Researcher: How does a nanobody cover a site that mixes histidine-rich helix, nonpolar strand and scattered charges without stranding polar groups away from water? The target is a YlxP-like protein from the Terrabacteria group.

Target sequence: MVVGIAEIRLLLPGPRSLKEKRRILRSLVDRIRVRYHVAVAEVGDQNLWNRATVGVACVSNEAAHAHQILGHVLHFVESNGEVEVDRVEVRLA

Starting nanobody, numbered sequentially rather than by an antibody scheme: QVQLVETGGGLVQAGGSLRLSCAASGNISSNYITGWFRQAPGKQRELVAAISSKGTELYADSVKGRFTISRDNTKGSVYLQMNSLKPEDTAVYYCAAFDVDYFDSDGLYWGRGTQVTVSS

Predicted starting complex, target first:
């Protein structure tokens, strides 16, 4: 059993309040969860309206498959027009 | 259909450098995430580095600061610069491409692999 873990650091250029940011992040997180069936949540920068950190975890039999799932999530996030990916950390547990 | 071919493997002393190249045939589009995996004997294939279609770079913790992934969008080629090599880096290195339109294993393409051996 392999657990794939990604930490995605985002920049949000549009929001001017935490309320606006949280709307964007809730939508993004919910869509990731539904589409990819992964564990996902905002895990950092909660008090900043122009940044967010999203954590993602998945389970697989194989390391390559875990990385493939995380790669699809990254692509989905990069396609969101309301966020920009700043940095990604990926590891296996 | 995509074919991936790795070059640049070989034997090198610890502390040395190698540069791996991955050439793609069959017109890789911006719909692929590309990267490098490696497999040592008796171990599972593990991610080394990947680069997304928008240029986001991913590295395994074990290679951070030593390896650099890059891509030539004109040629569709992907490179791995490996510096400060250690015996623990000894493995077969595979180029991989992830088709972002396919969610399952059918969207994952592998090269044949190139051997990297780091002697102490």
């Amino acid at each position: 059993m392999v657990v794939g873990i990604a930490e995605i650091r985002l920049l949000l250029p549009g929001p001017r309040s935490l309320k606006e940011k949280r709307r964007i992040l809730r939508s993004l997180v919910d869509r990731i969860r539904v589409r990819y069936h992964v564990a996902v949540a905002e895990v950092g920068d909660q008090n900043l309206w122009n940044r967010a950190t999203v954590g993602v975890a998945c389970v697989s039999n194989e390391a390559a498959h875990a990385h493939q799932i995380l790669g699809h999530v990254l692509h989905f996030v990069e396609s969101n027009g309301e966020v920009e990916v700043d940095r990604v950390e990926v590891r296996l547990a | 259909q995509v074919q991936l071919v790795e070059t640049g493997g070989g034997l090198v002393q610890a502390g040395g450098s190698l540069r791996l190249s991955c050439a793609a045939s069959g017109n890789i589009s911006s719909n692929y995430i590309t990267g490098w995996f490696r497999q040592a004997p008796g171990k599972q294939r593990e991610l080394v580095a990947a680069i997304s279609s928008k240029g986001t770079e991913l590295y395994a913790d074990s290679v951070k600061g030593r390896f650099t992934i890059s891509r030539d969008n004109t040629k569709g080629s992907v490179y791995l610069q490996m510096n400060s090599l250690k015996p623990e880096d000894t493995a077969v290195y595979y180029c991989a491409a992830f088709d972002v339109d396919y969610f399952d294993s059918d969207g994952l393409y592998w090269g044949r692999g190139t051997q990297v051996t780091v002697s102490s």

Modeller: All structures and binding outcomes here are computed, not measured. Initially, the binder's framework and CDR3 lie along the target helix carrying H67, Q68 and H72, while CDR2 reaches target E78 and the strand carrying V88 and V90.

Researcher: What does the first round, L58R in CDR2 with D99A in CDR3, do?

Modeller: The pair is predicted to be neutral. L58 rests against target L74, V88 and V90, whereas arginine keeps only V88. A99 gains a backbone hydrogen bond to target H72, but binder Y102 loses its own. Gains and losses may cancel, and the starting design stays.

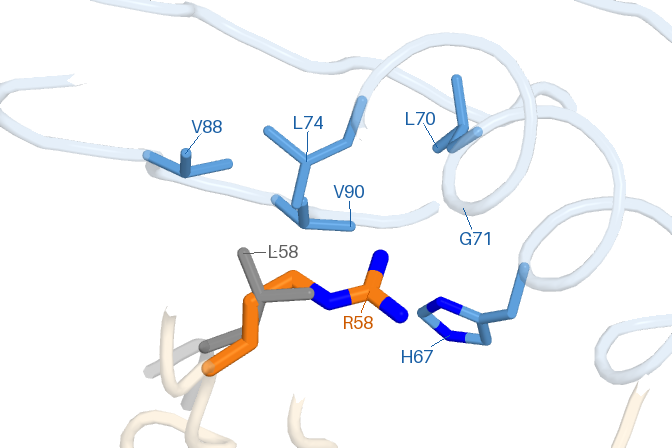
L58R beside target L74, V88 and V90, with the old side chain gray, the new one orange and target residues blue. Throughout, dashed lines are the polar contacts of just the one model drawn; some don't hold up in repeat predictions, and the text doesn't count them.

Researcher: And D99E alone?

Modeller: No change in binding is predicted. Glutamate is longer but, like aspartate, only grazes target H72. Binder F98 picks up contacts with target G71 and H72, to no evident advantage.

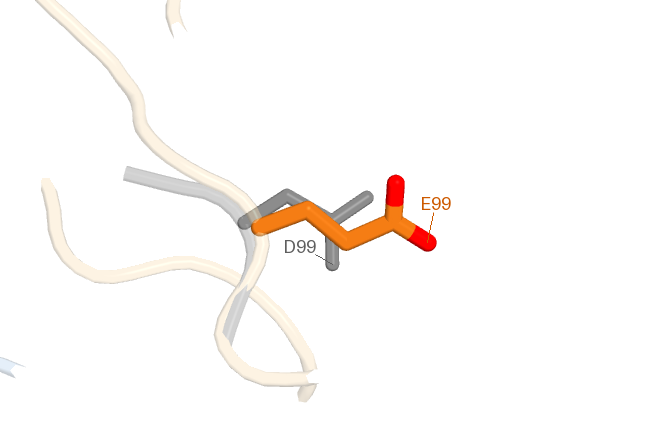
D99E, with no target residue near enough to draw.

Researcher: What about an aromatic ring in CDR2, with L58F?

Modeller: This is predicted to be neutral too. Phenylalanine meets the same target residues as leucine, L74, V88 and V90, so one nonpolar side chain seems to stand in for another here.

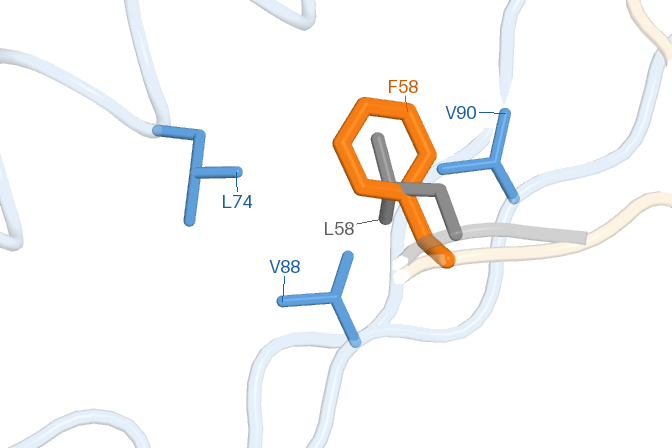
L58F with target L74, V88 and V90.

Researcher: How does Y59L/Y102W fare, in CDR2 and CDR3?

Modeller: It is predicted to leave binding unchanged. Y59 only brushes target V90, while L59 pairs its backbone with target V88 and V90, as neighbouring strands do. However, W102 loses tyrosine's backbone hydrogen bond to target H72, and binder L58 leaves V90, possibly offsetting that gain.

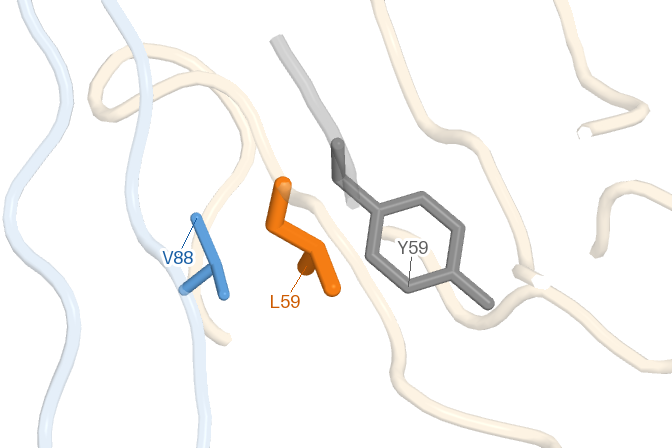
Y59L next to target V88.

Researcher: What if CDR3 takes F98W?

Modeller: The prediction is again neutral. Both rings lie against target Q68, and the larger one finds no new partner. The starting design is still the running best.

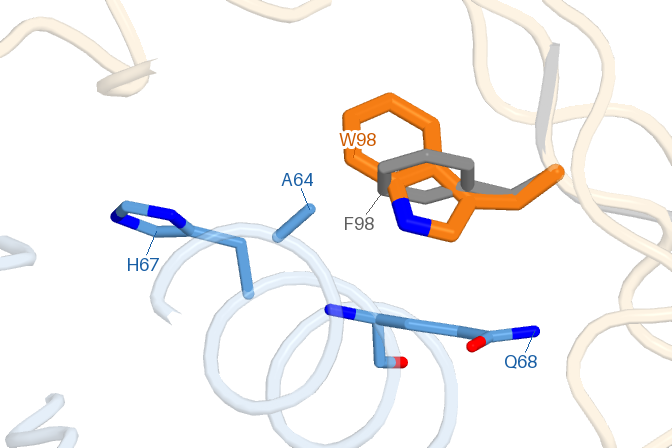
F98W near target A64, H67 and Q68.

Researcher: What happens with S52H/T56I in CDR2?

Modeller: Together they are predicted to impair binding. S52 and T56 both hydrogen-bond to target E78, and T56 also touches target V88. The mutant cannot be placed reliably, so its contacts are unknown. Removing small hydroxyl donors from a carboxylate is a plausible cause, though neither mutation is isolated.

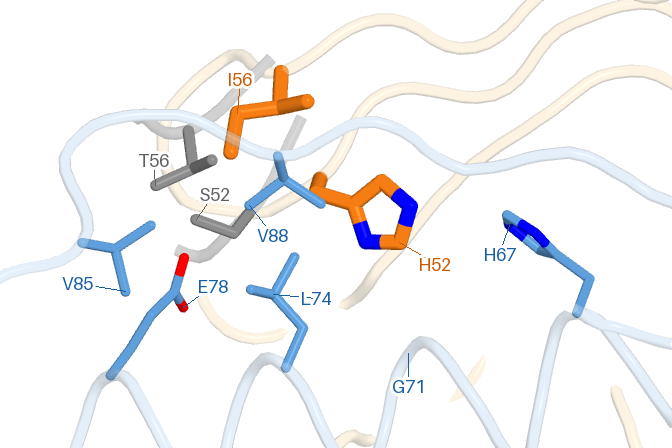
S52H/T56I among target L74, E78, V85 and V88.

Researcher: And F103W in CDR3?

Modeller: It is predicted to be neutral. Phenylalanine contacts target Y36 and H72, tryptophan only H72. Elsewhere, binder K64 loses its salt bridge to target E89, while binder D61 escapes that same negative charge, perhaps an even trade.

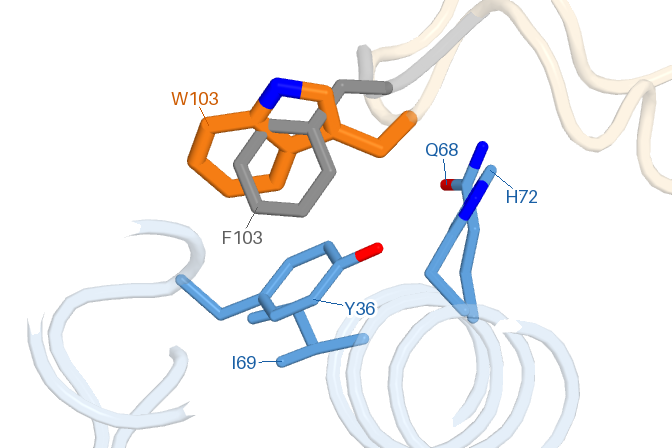
F103W with target Y36, Q68 and H72.

Researcher: What do the arginines of Y59R/S105R do, in CDR2 and CDR3?

Modeller: They are predicted to improve binding, and this becomes the running best. S105 hardly reaches target Q68, but R105 forms a salt bridge with target E62 and both hydrogen-bonds to and lies against target H65. R59 replaces tyrosine's glancing contact with backbone pairing to target V88 and V90, despite a like charge nearby at target R87. This round cannot divide the credit.

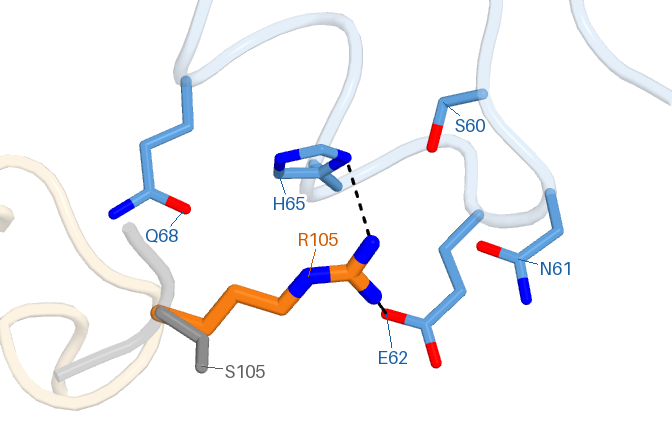
S105R near target N61, E62 and H65.

Researcher: On that background, what about Y102I?

Modeller: It is predicted to be beneficial and is carried forward. Y102 by now only skims target Q68 and H72, whereas I102 makes a backbone hydrogen bond to H72. Since the bond uses the main chain, isoleucine may act by shaping the loop.

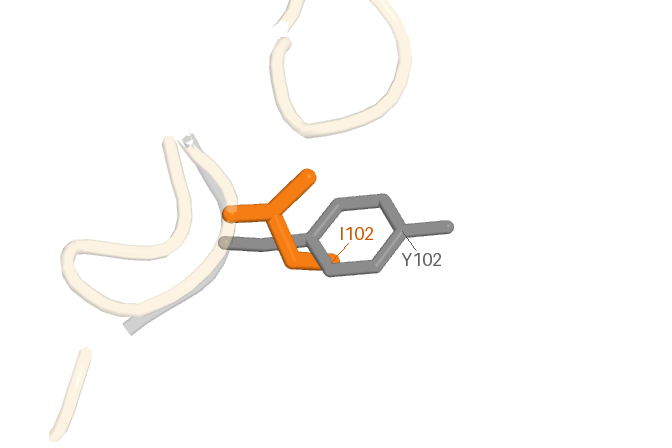
Y102I, with no target residue close enough to show.

Researcher: How does L58Q/R105P compare?

Modeller: It is predicted to impair binding severely, and no trustworthy arrangement emerges. Glutamine brings a polar amide where leucine touched target L74 and V88. Proline cannot reproduce arginine's bonds to target N61, E62 and H65, and it restricts the backbone. Either could be responsible.

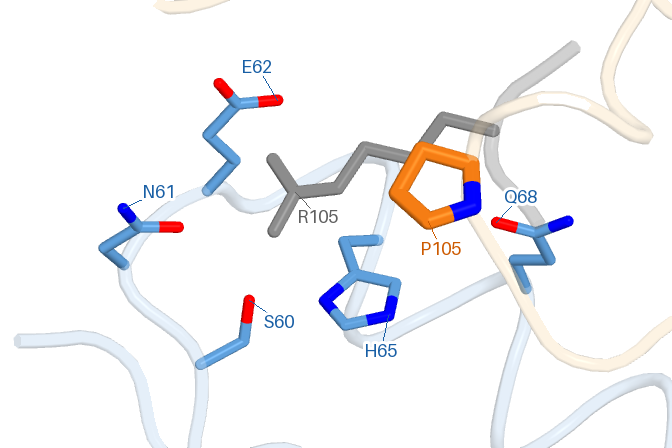
R105P near target N61, E62 and H65.

Researcher: And K54Y/L58F, both in CDR2?

Modeller: This pair is predicted to be strongly deleterious. Y54 touches target E78 and S79 but lacks lysine's hydrogen bond to the E78 backbone. F58 adds target V90 to leucine's contacts, yet binder R59 loses its pairing with target V88, and binder T56 leaves target V85. The added bulk may displace the loop.

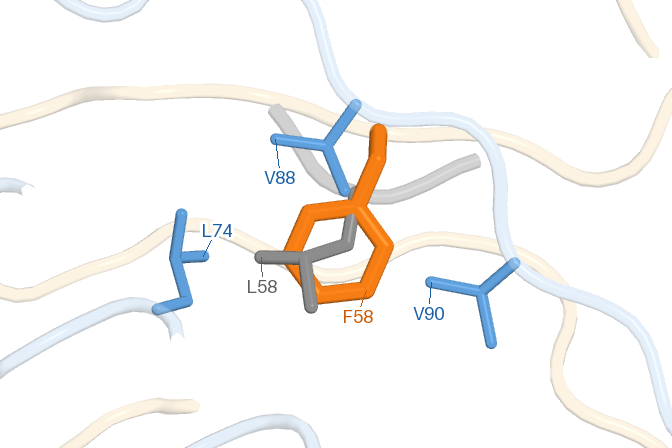
L58F against target L74, V88 and V90.

Researcher: What about V100Y/R105Y in CDR3?

Modeller: A large loss of binding is predicted. Y100 still contacts target H75 but loses valine's backbone hydrogen bond to target H72. Y105 still lies against target H65, without arginine's hydrogen bonds or its salt bridge to target E62. Surface contact apparently cannot replace those polar links, though the blame cannot be split.

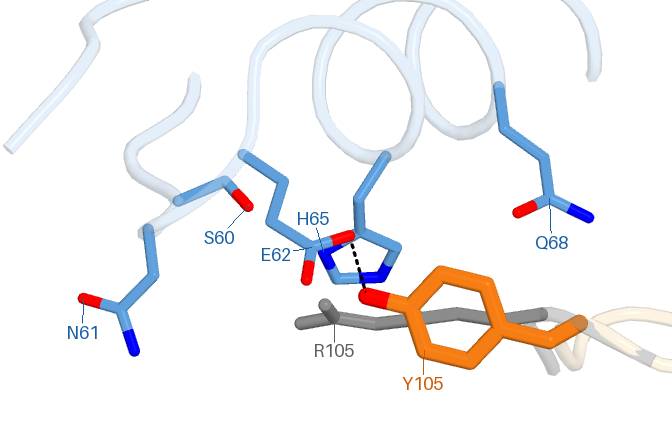
R105Y beside target N61, E62 and H65.

Researcher: What does L58F do alone on the running best?

Modeller: Here it is predicted to impair binding. The ring keeps target L74 and trades V88 for V90, while binder R59 loses its backbone pairing with both valines. The starting design lacked that pairing, which may be why it tolerated the ring. The steeper drop with K54Y suggests that mutation carried its own cost.

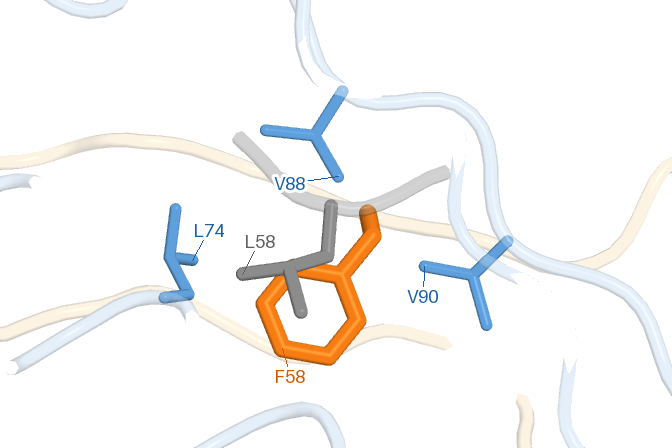
L58F alongside target L74, V88 and V90.

Researcher: And L58M?

Modeller: Methionine is predicted to improve binding, giving a new running best. It keeps leucine's contacts with target L74 and V88 and extends to target L70 and G71. A flexible, unbranched chain probably fits between helix and strand without disturbing the neighbouring backbone.

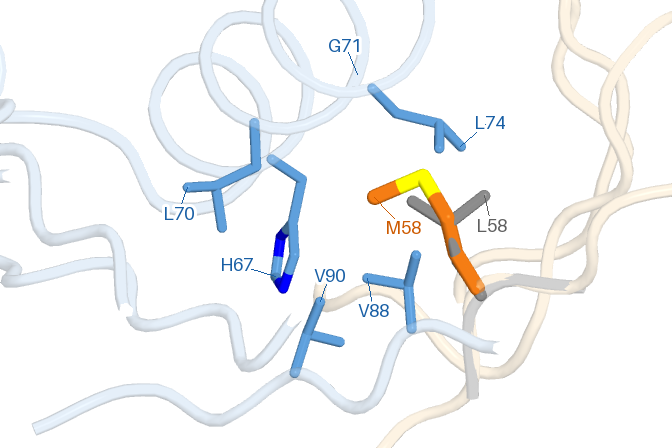
L58M with target L70, G71, L74 and V88.

Researcher: What does a hydroxyl add, in F103Y?

Modeller: The effect is predicted to be neutral, so phenylalanine stays. Tyrosine retains target Y36 and H72 and adds a hydrogen bond to target R35, which may do little more than replace bonds to water.

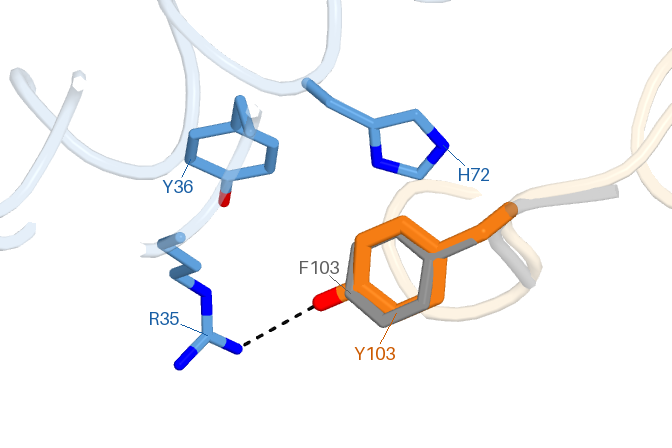
F103Y near target R35, Y36 and H72.

Researcher: What about L108S, late in CDR3?

Modeller: It is predicted to be highly deleterious. Leucine only grazes target A64 and Q68, and serine makes no lasting contact. Beyond that, binder F98 leaves target G71 and H72, and binder V100 loses its backbone hydrogen bond to H72. This suggests that leucine braces the loop.

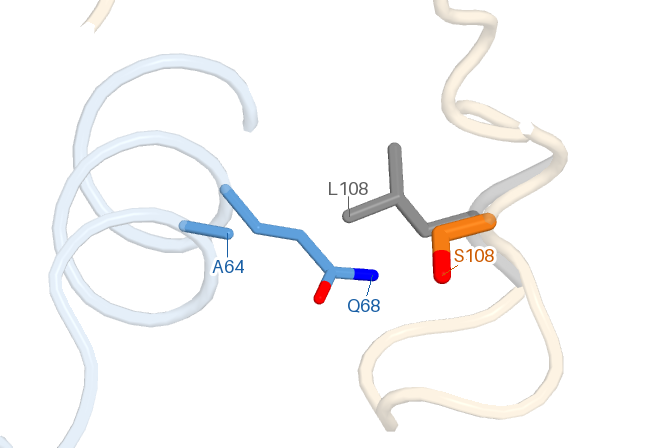
L108S near target A64 and Q68.

Researcher: And L108I?

Modeller: That is predicted to be neutral, and leucine remains. Isoleucine sits more firmly against target A64 and Q68 without benefit, consistent with nonpolar bulk mattering more here than direct contact.

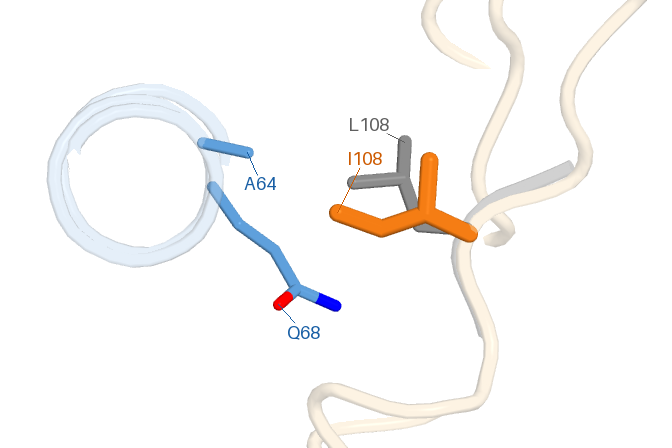
L108I beside target A64 and Q68.

Researcher: How does F98I/F103E fare in CDR3?

Modeller: It is predicted to be beneficial, and both mutations join the running best. I98 keeps target Q68 but gives up G71 and H72. E103 keeps H72 and exchanges contact with target Y36 for a salt bridge to target R35. Binder D99 also gains a backbone hydrogen bond to H72. Charge pairing and a resettled loop may both contribute, but neither mutation is isolated.

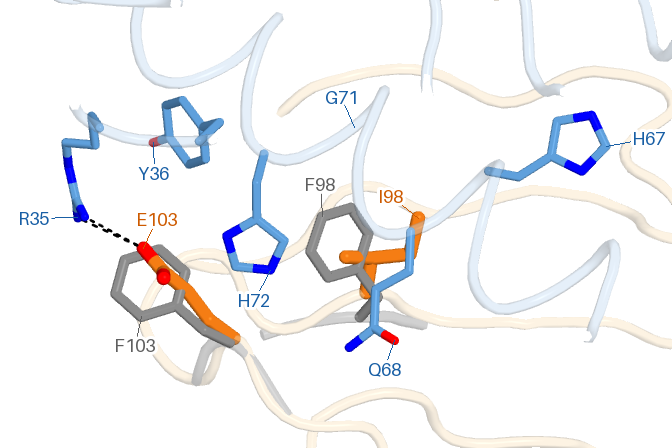
F98I/F103E among target R35, Y36, Q68 and H72.

Researcher: What if R59Y restores the original tyrosine?

Modeller: The reversal is predicted to impair binding, so arginine stays. Y59 hardly meets target V90, and the backbone pairing with V88 and V90 disappears. Binder E57 also loses its pairing with V88, and M58 leaves target L70. Arginine thus seems to help by favoring strand pairing, although leucine paired similarly in Y59L/Y102W without a net gain.

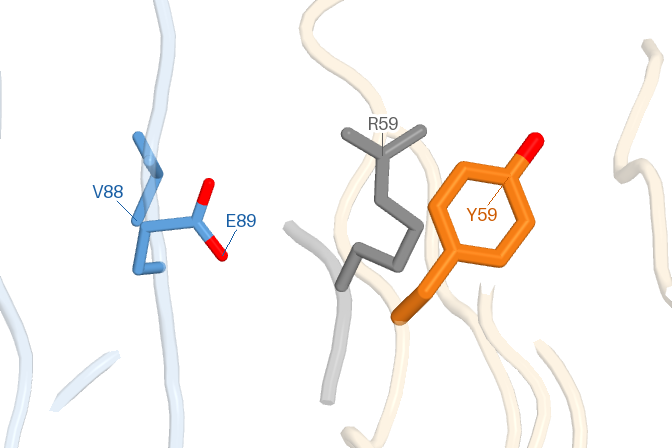
R59Y next to target V88 and E89.

Researcher: Which design is best overall?

Modeller: The one carrying L58M/Y59R/F98I/Y102I/F103E/S105R. It is predicted to bind far better than the start, with a confidently modelled interface.

Final sequence: QVQLVETGGGLVQAGGSLRLSCAASGNISSNYITGWFRQAPGKQRELVAAISSKGTEMRADSVKGRFTISRDNTKGSVYLQMNSLKPEDTAVYYCAAIDVDIEDRDGLYWGRGTQVTVSS

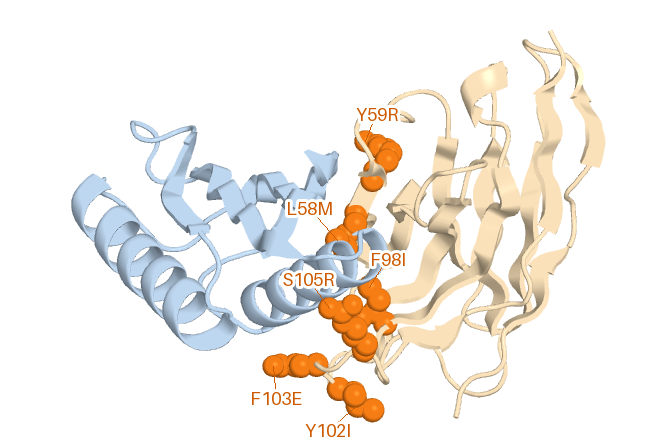
The final complex, with the target pale blue, the binder pale orange and side chains that differ from the start as orange spheres.

Researcher: So what does this target want from a binder?

Modeller: In CDR2, the predictions favor a backbone that pairs with target V88 and V90, with arginine at binder position 59 and a flexible nonpolar methionine at 58, reaching target L70, G71 and L74. Around target E78, they favor keeping the small hydroxyls of binder S52 and T56, along with K54.

In CDR3, they favor a backbone that hydrogen-bonds to target H72, with isoleucine at binder position 102 and leucine or isoleucine at 108. Complementary charges flank it: binder R105 meets target E62, and binder E103 meets target R35, though each arrived with a second mutation. Framework residues F37, L47 and W110 cover target A64 and H67, but were never varied.

The predictions argue against a ring at binder position 58 once the strands pair, tyrosine at 59, serine at 108, and combinations that strip the polar partners from target E78 or E62. Larger aromatic side chains bring no predicted gain in any round here.